Changing an antibody against UPF0235 protein EUV02_08875

The target is UPF0235 protein EUV02_08875 from Alphaproteobacteria: MTAWSMHAGSIRLAVRVSPRGGRNAVEGLREDAAGTQHLVVRVSAAPVDGEANEAVESTVAKWLGIKPRMVEIISGETARVKLLRIDGDPVALSRKLQSLTATEVAA

The starting antibody Fv, numbered sequentially along each chain, is: VH: QVQLQQSGTELMRPGASVKISCKAFGYTSRDYFMNWMKQRPGQGLDWIGYIDPKSAATTNNRKFKGKATLTVDRSSSTAYMELSSLTSEDSAVYYCARSRRRTGLFEYWGQGTLVTVSA VL: DIVLTQSPTYLAVSLGQRATISCRASESLSEFGVNFLHWYQQKPGQPPKLLIYRASNLESGIPARFSGSGSRTDFTLTINPVETDDVATYYCQQYFEEPWTFGSGTKLEIK

This is the structural model for those sequences.
């Protein structure tokens, strides 16, 4: 099961927030015990407050090369596993995600 | 506090058009869409669509394509819905409700606007 | 369009007892562990009031006697114990895909 799904005018992306310090970054795909993939995003803020949520949204937006307003947490605001809605052409976004995560997984 | 105030009751004749308003208070509209719902007497709710006040971009339920037109006046923080070519099927209470963009969660609703269409 | 069918249409419950309201979706409303379903209460002459978001999360200011559960196509709103203030119509609403749709409604009465 991939970390994202296509919807009309958007995609949904499952994210796991890493609580480690350091620079905000997308770390790549990880698979949980149920076989569900998540995109791991490291943020320097605590993963369960509003500052961390904004950091997750902006980090994913920067990684995709889109405006931060196009990325929104729709579930898991106070949890380490979050679901994002990403507005845009779902086919184009999915191709971008495949390209970006294929490089990250291979490395 | 967040408040949505709708315009008053409209008594209309078939074939006319009506424009109802929803004025927003207590928040900035930057991250919020304005949604509209229809509720016929004693019945459930139909989602009509939403408008992004920043861009004026709209998305309508196809059930209301050609019936409902959504607009905003950003300077007055007021959203509008115009219903055209009114019939008795349009007699309902209409609600505005905000959502954080496309999250589909309606925490705050207007008080409702009754539109009655009679011959 | 996703159809939400509520049962029962009318529910009469004794004061202090448990009320159980069902919402069944024509398609799964679950993805990535998220349930794309909300519950609302509506009293006559008033707009709907949010009770439960994402199937099981209690909205701020709503009494703990309201709870929600379920996943995929089957969801339940529970009121325990039922109080006189709970006489209302209850709606489920999905936001899994546009157009967003509401359930047919359940009218709760005290018997």
């Amino acid at each position: 099961m991939t970390a994202w799904s296509m919807h009309a005018g958007s995609i949904r992306l499952a994210v796991r927030v890493s609580p480690r310090g350091g620079r905000n970054a997308v770390e790549g795909l990880r698979e949980d015990a149920a076989g569900t993939q998540h995109l791991v995003v490291r943020v320097s803020a605590a993963p369960v407050d509003g500052e961390a949520n904004e950091a997750v949204e902006s980090t994913v937006a920067k990684w995709l090369g889109i405006k931060p307003r196009m990325v929104e947490i729709i579930s898991g605001e106070t949890a380490r596993v979050k679901l994002l809605r990403i507005d845009g052409d779902p086919v184009a976004l999915s191709r971008k995600l495949q390209s970006l995560t294929a490089t990250e997984v291979a490395a | 506090q967040v408040q949505l105030q709708q315009s008053g009751t409209e008594l209309m004749r078939p074939g006319a058009s009506v424009k109802i308003s929803c004025k927003a208070f207590g928040y900035t509209s930057r991250d919020y869409f304005m949604n509209w719902m229809k509720q016929r007497p004693g019945q459930g709710l139909d989602w009509i669509g939403y408008i992004d006040p920043k861009s004026a971009a709209t998305t309508n339920n196809r059930k209301f394509k050609g019936k409902a037109t959504l607009t905003v006046d950003r300077s007055s923080s007021t959203a509008y819905m115009e219903l055209s070519s009114l019939t008795s099927e349009d007699s309902a209470v209409y609600y505005c409700a905000r959502s954080r963009r496309r999250t589909g969660l309606f925490e705050y609703w207007g008080q409702g606007t009754l539109v009655t269409v009679s011959a | 369009d996703i159809v939400l069918t509520q049962s029962p249409t009318y529910l009469a419950v004794s004061l202090g007892q448990r009320a159980t309201i069902s919402c069944r979706a024509s398609e799964s409303l679950s993805e990535f562990g998220v349930n794309f379903l909300h519950w609302y209460q509506q009293k006559p002459g008033q707009p709907p009031k949010l009770l439960i978001y994402r199937a099981s999360n209690l909205e701020s200011g709503i009494p703990a006697r309201f709870s929600g559960s379920g996943s995929r196509t089957d969801f339940t709103l529970t009121i325990n114990p039922v109080e006189t203030d709970d006489v209302a119509t209850y709606y489920c609403q999905q936001y899994f895909e546009e157009p967003w749709t509401f359930g047919s409604g359940t009218k709760l009465e005290i018997k």

Every structure and binding outcome here is computed, and none has been measured.

With light N35F, is binding to the target tightened or loosened? Seemingly neither, according to the prediction. Neither the small polar asparagine nor the aromatic ring that replaces it in CDR-L1 makes lasting contact with the target. The starting design remains the parent, the best design so far, on which the next mutant is built.

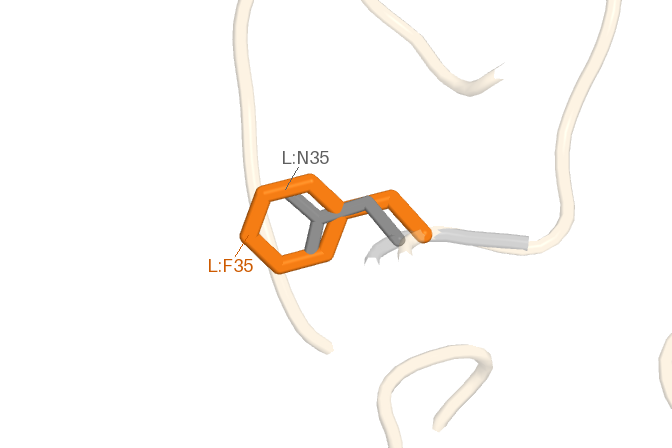
Light N35F, with no target residue close enough to draw; in close-ups the old side chain is gray, the new one orange and target residues blue. Dashes in these pictures mark polar contacts in a single prediction; the text counts only contacts that most of the models share.

Does light Y95G make this binder stickier to the target? No, it is predicted to be about equally sticky. The CDR-L3 tyrosine only brushes target R12 and I74, and glycine still grazes R12. The ring apparently contributes little to binding, and the parent stays as it is.

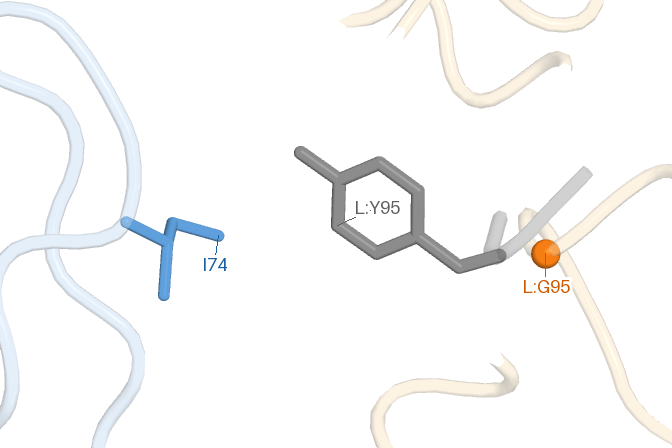
Light Y95G beside target I74.

Does the light E31S/F32V mutant still hold onto the target as well as before? No, it is predicted to hold on far less well. In the parent's CDR-L1, E31 forms a salt bridge with target R12 and hydrogen bonds to target S5 and H7. Light F32 lies against target M1, A3, W4, S5, R12, A14 and L83. With both the charge and the ring gone, the mutant has no reliably modelled position on the target. The blame cannot be divided between the changes, and both are dropped.

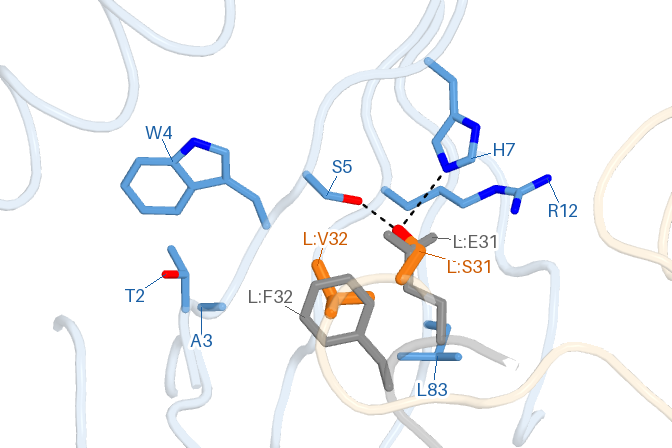
Light E31S/F32V with target residues including W4, S5, H7, R12 and L83.

Would heavy K54Q make the binder better? Probably not; predicted binding looks unchanged. Neither lysine nor glutamine at this CDR-H2 position keeps a steady hold on the target, so removing the charge seems to matter little here. The lysine stays.

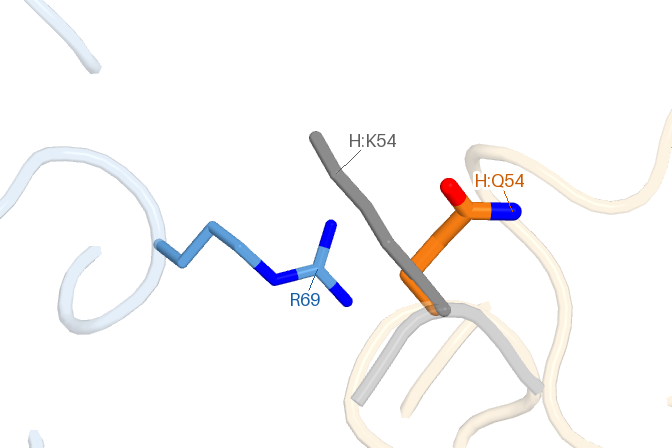
Heavy K54Q near target R69, with the old binder laid onto the new pose.

Suppose heavy T103R were present. Would this become a poorer binder of the target? No, it is predicted to be a better one. The short CDR-H3 threonine hardly reaches target E72 and I74. Arginine forms salt bridges with target E72 and E77, hydrogen bonds to the backbone of target I73 and rests against I74. Elsewhere, light E98 gains a salt bridge with target R85. A long, positive side chain seems well suited to this acidic patch, and the mutant becomes the parent.

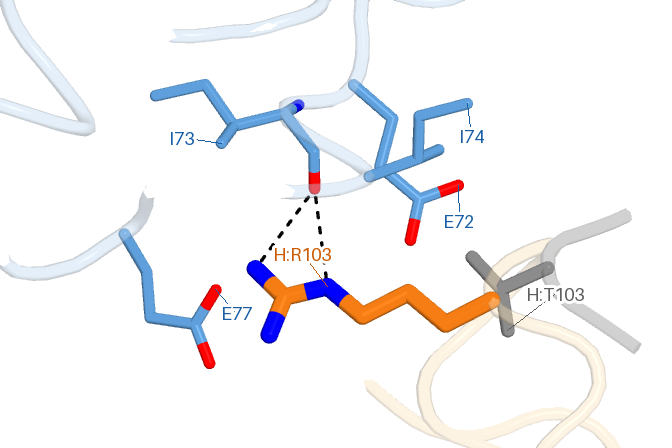
Heavy T103R with target E72, I73, I74 and E77.

With heavy R102H/L105R, is binding to the target tightened or loosened? Tightened, by the look of the prediction. In CDR-H3, R102 forms a salt bridge with target D87 but also sits close to the like charge of target R85. Histidine gives up the bridge, keeps a backbone hydrogen bond to target E72, and both hydrogen bonds to and lies against E72 and R85. Heavy R105 just grazes target E77, where leucine had no lasting contact.

The neighbors adjust too. Heavy R101 settles against target R69, despite their like charges, and loses its hydrogen bond to the target V71 backbone. The salt bridges from heavy R103 to target E72 and from light E98 to target R85 disappear. Relief of repulsion at R85 may explain the gain, but neither change is tested alone. Both pass into the new parent.

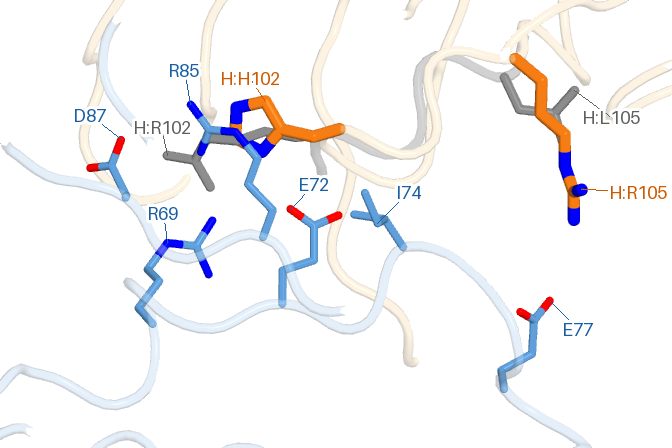
Heavy R102H/L105R with target residues including E72, E77, R85 and D87.

Does heavy H102T with light F32M make this binder stickier to the target? No, it is predicted to be far less sticky. Threonine keeps the hydrogen bonds to target E72 but loses the one to R85, and no longer lies against E72. Methionine retains part of the light F32 footprint while letting go of target A3 and A14. The salt bridge from light E98 to target R85 returns without rescuing the mutant. Either change could be responsible, and neither is kept.

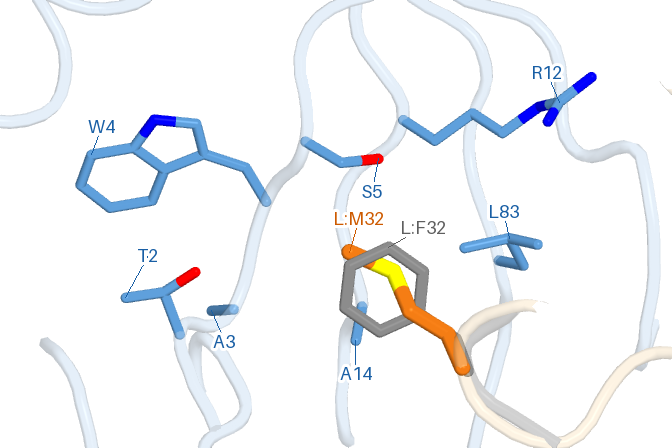
Light F32M with target residues including A3, W4, R12, A14 and L83.

Does the mutant with heavy R100Y and light F32L still hold onto the target as well as before? No, it is predicted to hold on less well. Heavy position 100 in CDR-H3 only skims target E72 with either side chain. Leucine at light 32 reaches target R12 and L83 but loses A3, W4, S5 and A14. That shrunken footprint is the likelier cause, though the pairing leaves it unproven. The parent is retained.

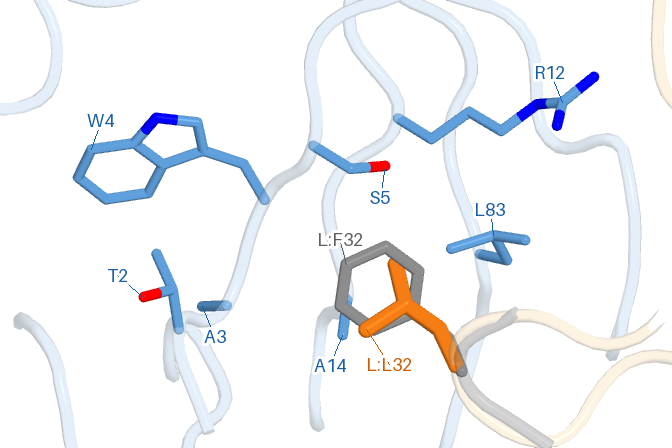
Light F32L with target residues including W4, S5, R12 and L83.

Would light F32A make the binder better? Probably not; predicted binding looks far worse. Of the surface that phenylalanine covers, alanine touches only target L83. This mutant isolates the position, showing that loss of the ring is enough for a large predicted drop. A broad, flat side chain seems necessary to span these neighboring target strands, so F32 stays.

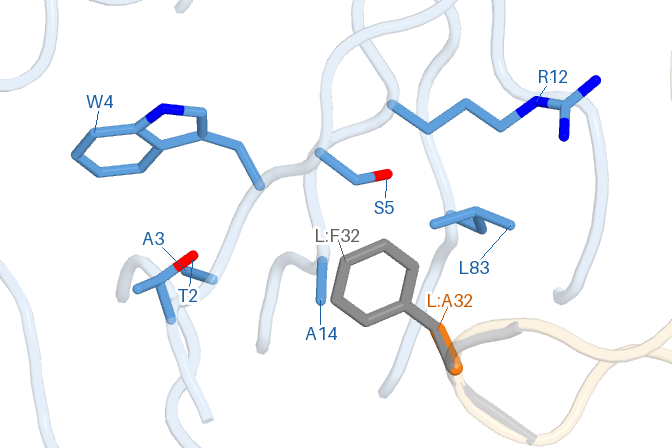
Light F32A with target A3, W4, S5, R12, A14 and L83 among the residues drawn.

Suppose light F36W were present. Would this become a poorer binder of the target? Yes, a far poorer one in the prediction. Tryptophan meets target R12, I74 and L83 just as the CDR-L1 phenylalanine does. However, nearby light V34 loses its contacts with target S75 and L83, while light E97 gains one with target H7. The larger ring may push its own loop out of place, in which case touching the same residues hides a poorer fit. The change is discarded.

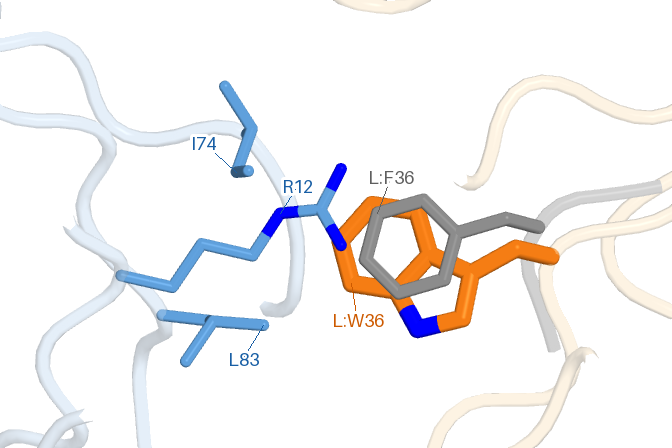
Light F36W with target R12, I74 and L83.

With heavy H102W, is binding to the target tightened or loosened? Seemingly neither, in the model. Tryptophan loses histidine's side-chain hydrogen bonds but keeps the backbone bond to target E72, and spreads over E72, R85 and D87. Salt bridges return between heavy R103 and target E72 and between light E98 and target R85, and light E97 meets target H7. These gains may offset the lost bonds. With no clear advantage, the parent keeps histidine.

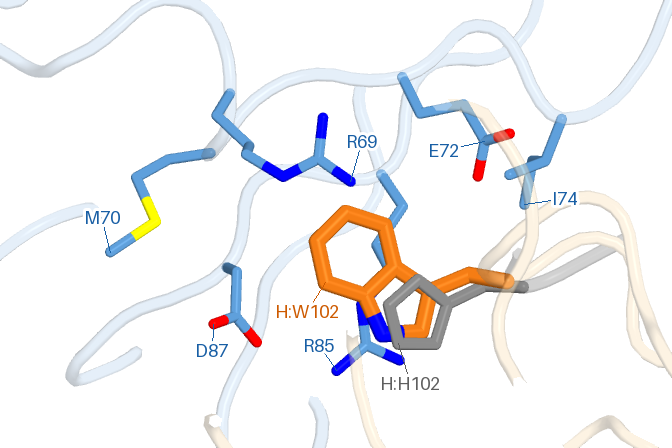
Heavy H102W with target residues including E72, R85 and D87.

Does light F32W/F96S make this binder stickier to the target? No, it is predicted to be less sticky. Tryptophan covers most of the F32 footprint but misses target R12. In CDR-L3, serine preserves the backbone hydrogen bond from position 96 to target R12, yet loses the ring's contact with target H7. Either loss could account for the decline, and both phenylalanines stay.

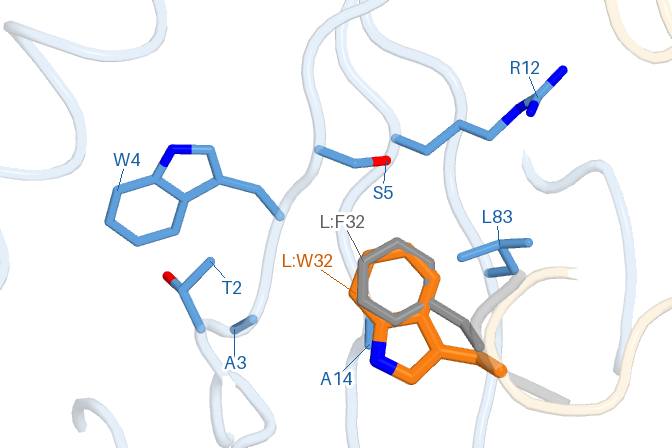
Light F32W with target residues including A3, W4, S5, R12 and L83.

Does the light F96Y mutant still hold onto the target as well as before? Yes, about as well, the prediction says. Like phenylalanine, tyrosine rests against target H7 and makes the backbone hydrogen bond to target R12. The ring is preserved and the added hydroxyl finds no new partner, which probably explains the tie. The parent is unchanged.

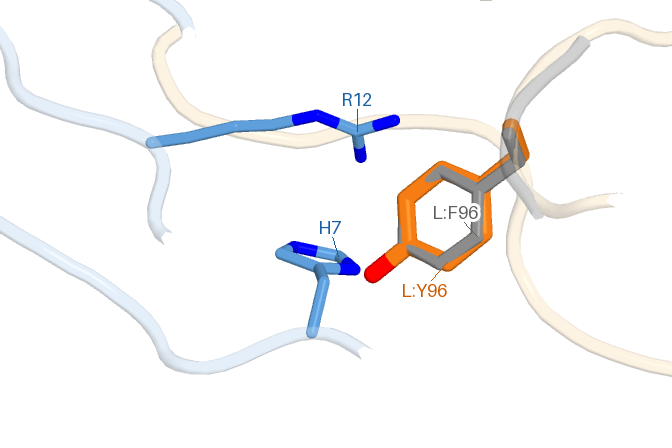
Light F96Y with target H7 and R12.

Would heavy H102N with light F96K make the binder better? Probably not; predicted binding looks far worse. Asparagine loses histidine's hydrogen bonds and only brushes target E72, I74 and R85. Lysine keeps the backbone bond to target R12 but gives up H7, and brings a positive charge to an already basic patch. Light F36 also slips off target I74. A new salt bridge from heavy R100 to target E72 and a backbone hydrogen bond from light Y95 to target R12 do not compensate. The effects of the changes cannot be separated, and both are dropped.

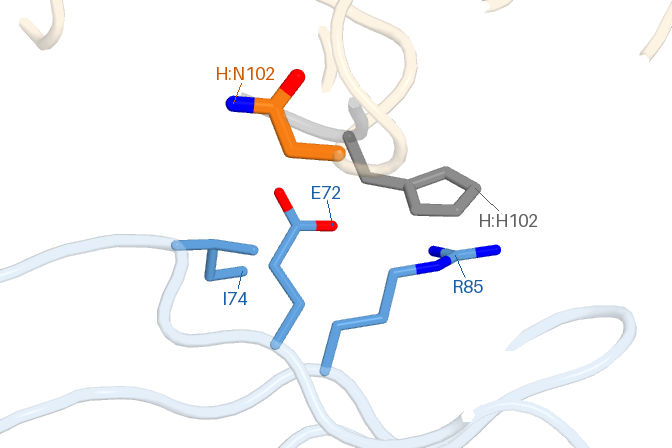
Heavy H102N with target E72, I74 and R85.

Suppose heavy K54R and light F36Y were present. Would this become a poorer binder of the target? Yes, it is expected to be a poorer one. In the current parent, heavy K54 lies against the like-charged target R69, and arginine does the same. Tyrosine at light 36 keeps target R12 and I74 but loses L83. As with tryptophan, a larger side chain may fit this spot badly, although the heavy change could also contribute. Neither is carried forward.

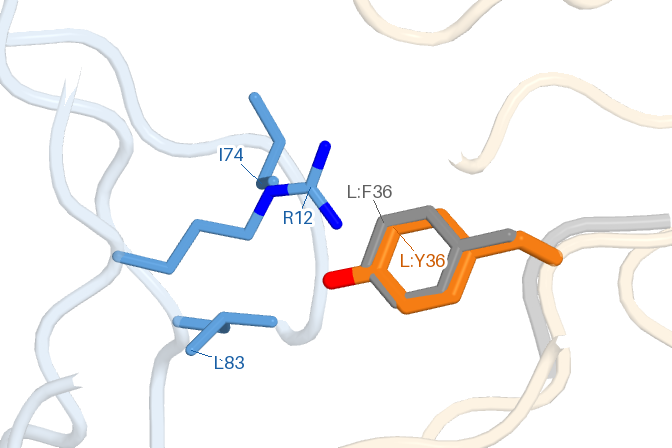
Light F36Y with target R12, I74 and L83.

With heavy R101L and light F32A, is binding to the target tightened or loosened? Greatly loosened, by the look of the prediction. In the parent's CDR-H3, R101 forms a salt bridge with target E72, hydrogen bonds to the target R69 backbone and lies against both residues. Leucine's side chain can supply neither polar interaction, and the mutant has no dependable modelled placement. Since light F32A is very damaging alone, the cost of heavy R101L remains unknown. The parent stands.

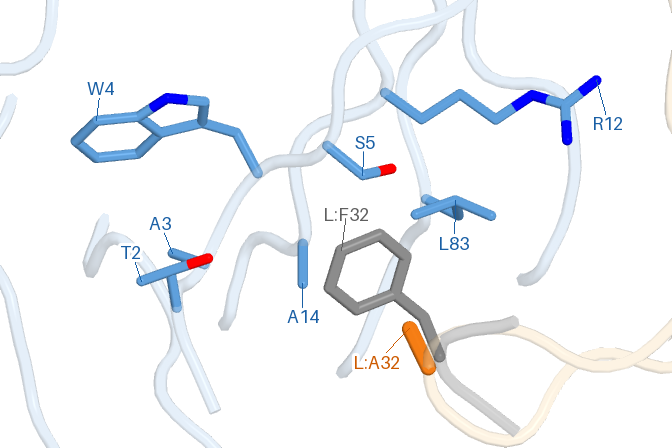
Light F32A with target residues including W4, S5, R12 and L83.

Does heavy R100E make this binder stickier to the target? No, it comes out about equally sticky in the prediction. Arginine and glutamate both merely skim target E72, so even reversing the charge has little apparent effect. The change is not kept, but this tolerance adds to the suspicion that light F32L caused the decline when paired with heavy R100Y.

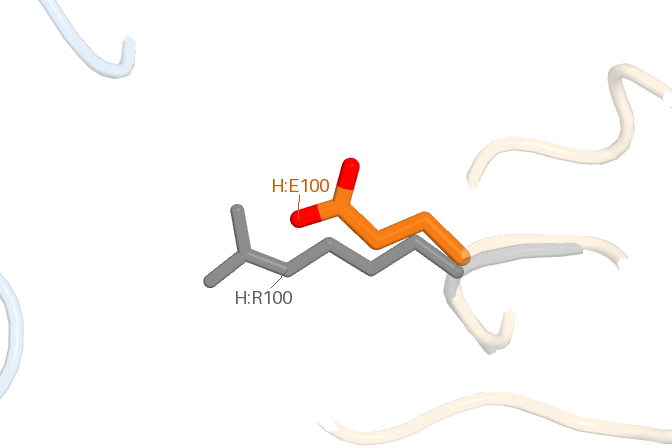
Heavy R100E, with no target residue close enough to draw.

The best design overall carries heavy R102H/T103R/L105R. It has a confidently modelled interface and is predicted to bind far better than the start.

Its sequence is: VH: QVQLQQSGTELMRPGASVKISCKAFGYTSRDYFMNWMKQRPGQGLDWIGYIDPKSAATTNNRKFKGKATLTVDRSSSTAYMELSSLTSEDSAVYYCARSRRHRGRFEYWGQGTLVTVSA VL: DIVLTQSPTYLAVSLGQRATISCRASESLSEFGVNFLHWYQQKPGQPPKLLIYRASNLESGIPARFSGSGSRTDFTLTINPVETDDVATYYCQQYFEEPWTFGSGTKLEIK

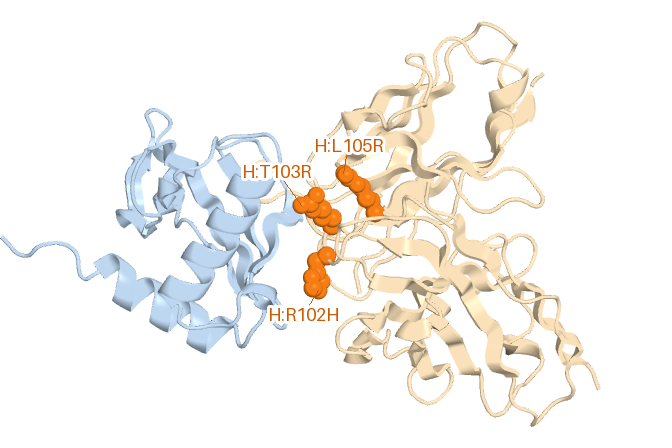
The final complex, with the target pale blue, the binder pale orange and the side chains that differ from the start as orange spheres.

On the light chain, the predictions favor phenylalanine at 32, spread across the target from A3 and W4 to R12, A14 and L83, and phenylalanine at 36, against target R12, I74 and L83. Either phenylalanine or tyrosine serves at light 96, beside target H7. Light E31 supplies a negative partner for target R12, though it is never changed alone. Light V34 and light R54 complete this side of the modelled interface around target S75.

On the heavy chain, the predictions favor arginine at 103, reaching target E77 and the I73 backbone, and histidine or tryptophan at 102, against target E72 and R85. Heavy R101 pairs with target E72 and heavy D52 with target R69, although their individual worth is untested, as is that of heavy R105. Light 35 and 95 and heavy 54 and 100 tolerate the single changes tried, without gain.

Above all, the predictions argue against shrinking light F32 or enlarging light F36. More tentatively, because the evidence comes from paired changes, they disfavor losing the ring at light 96 or putting a small polar side chain at heavy 102.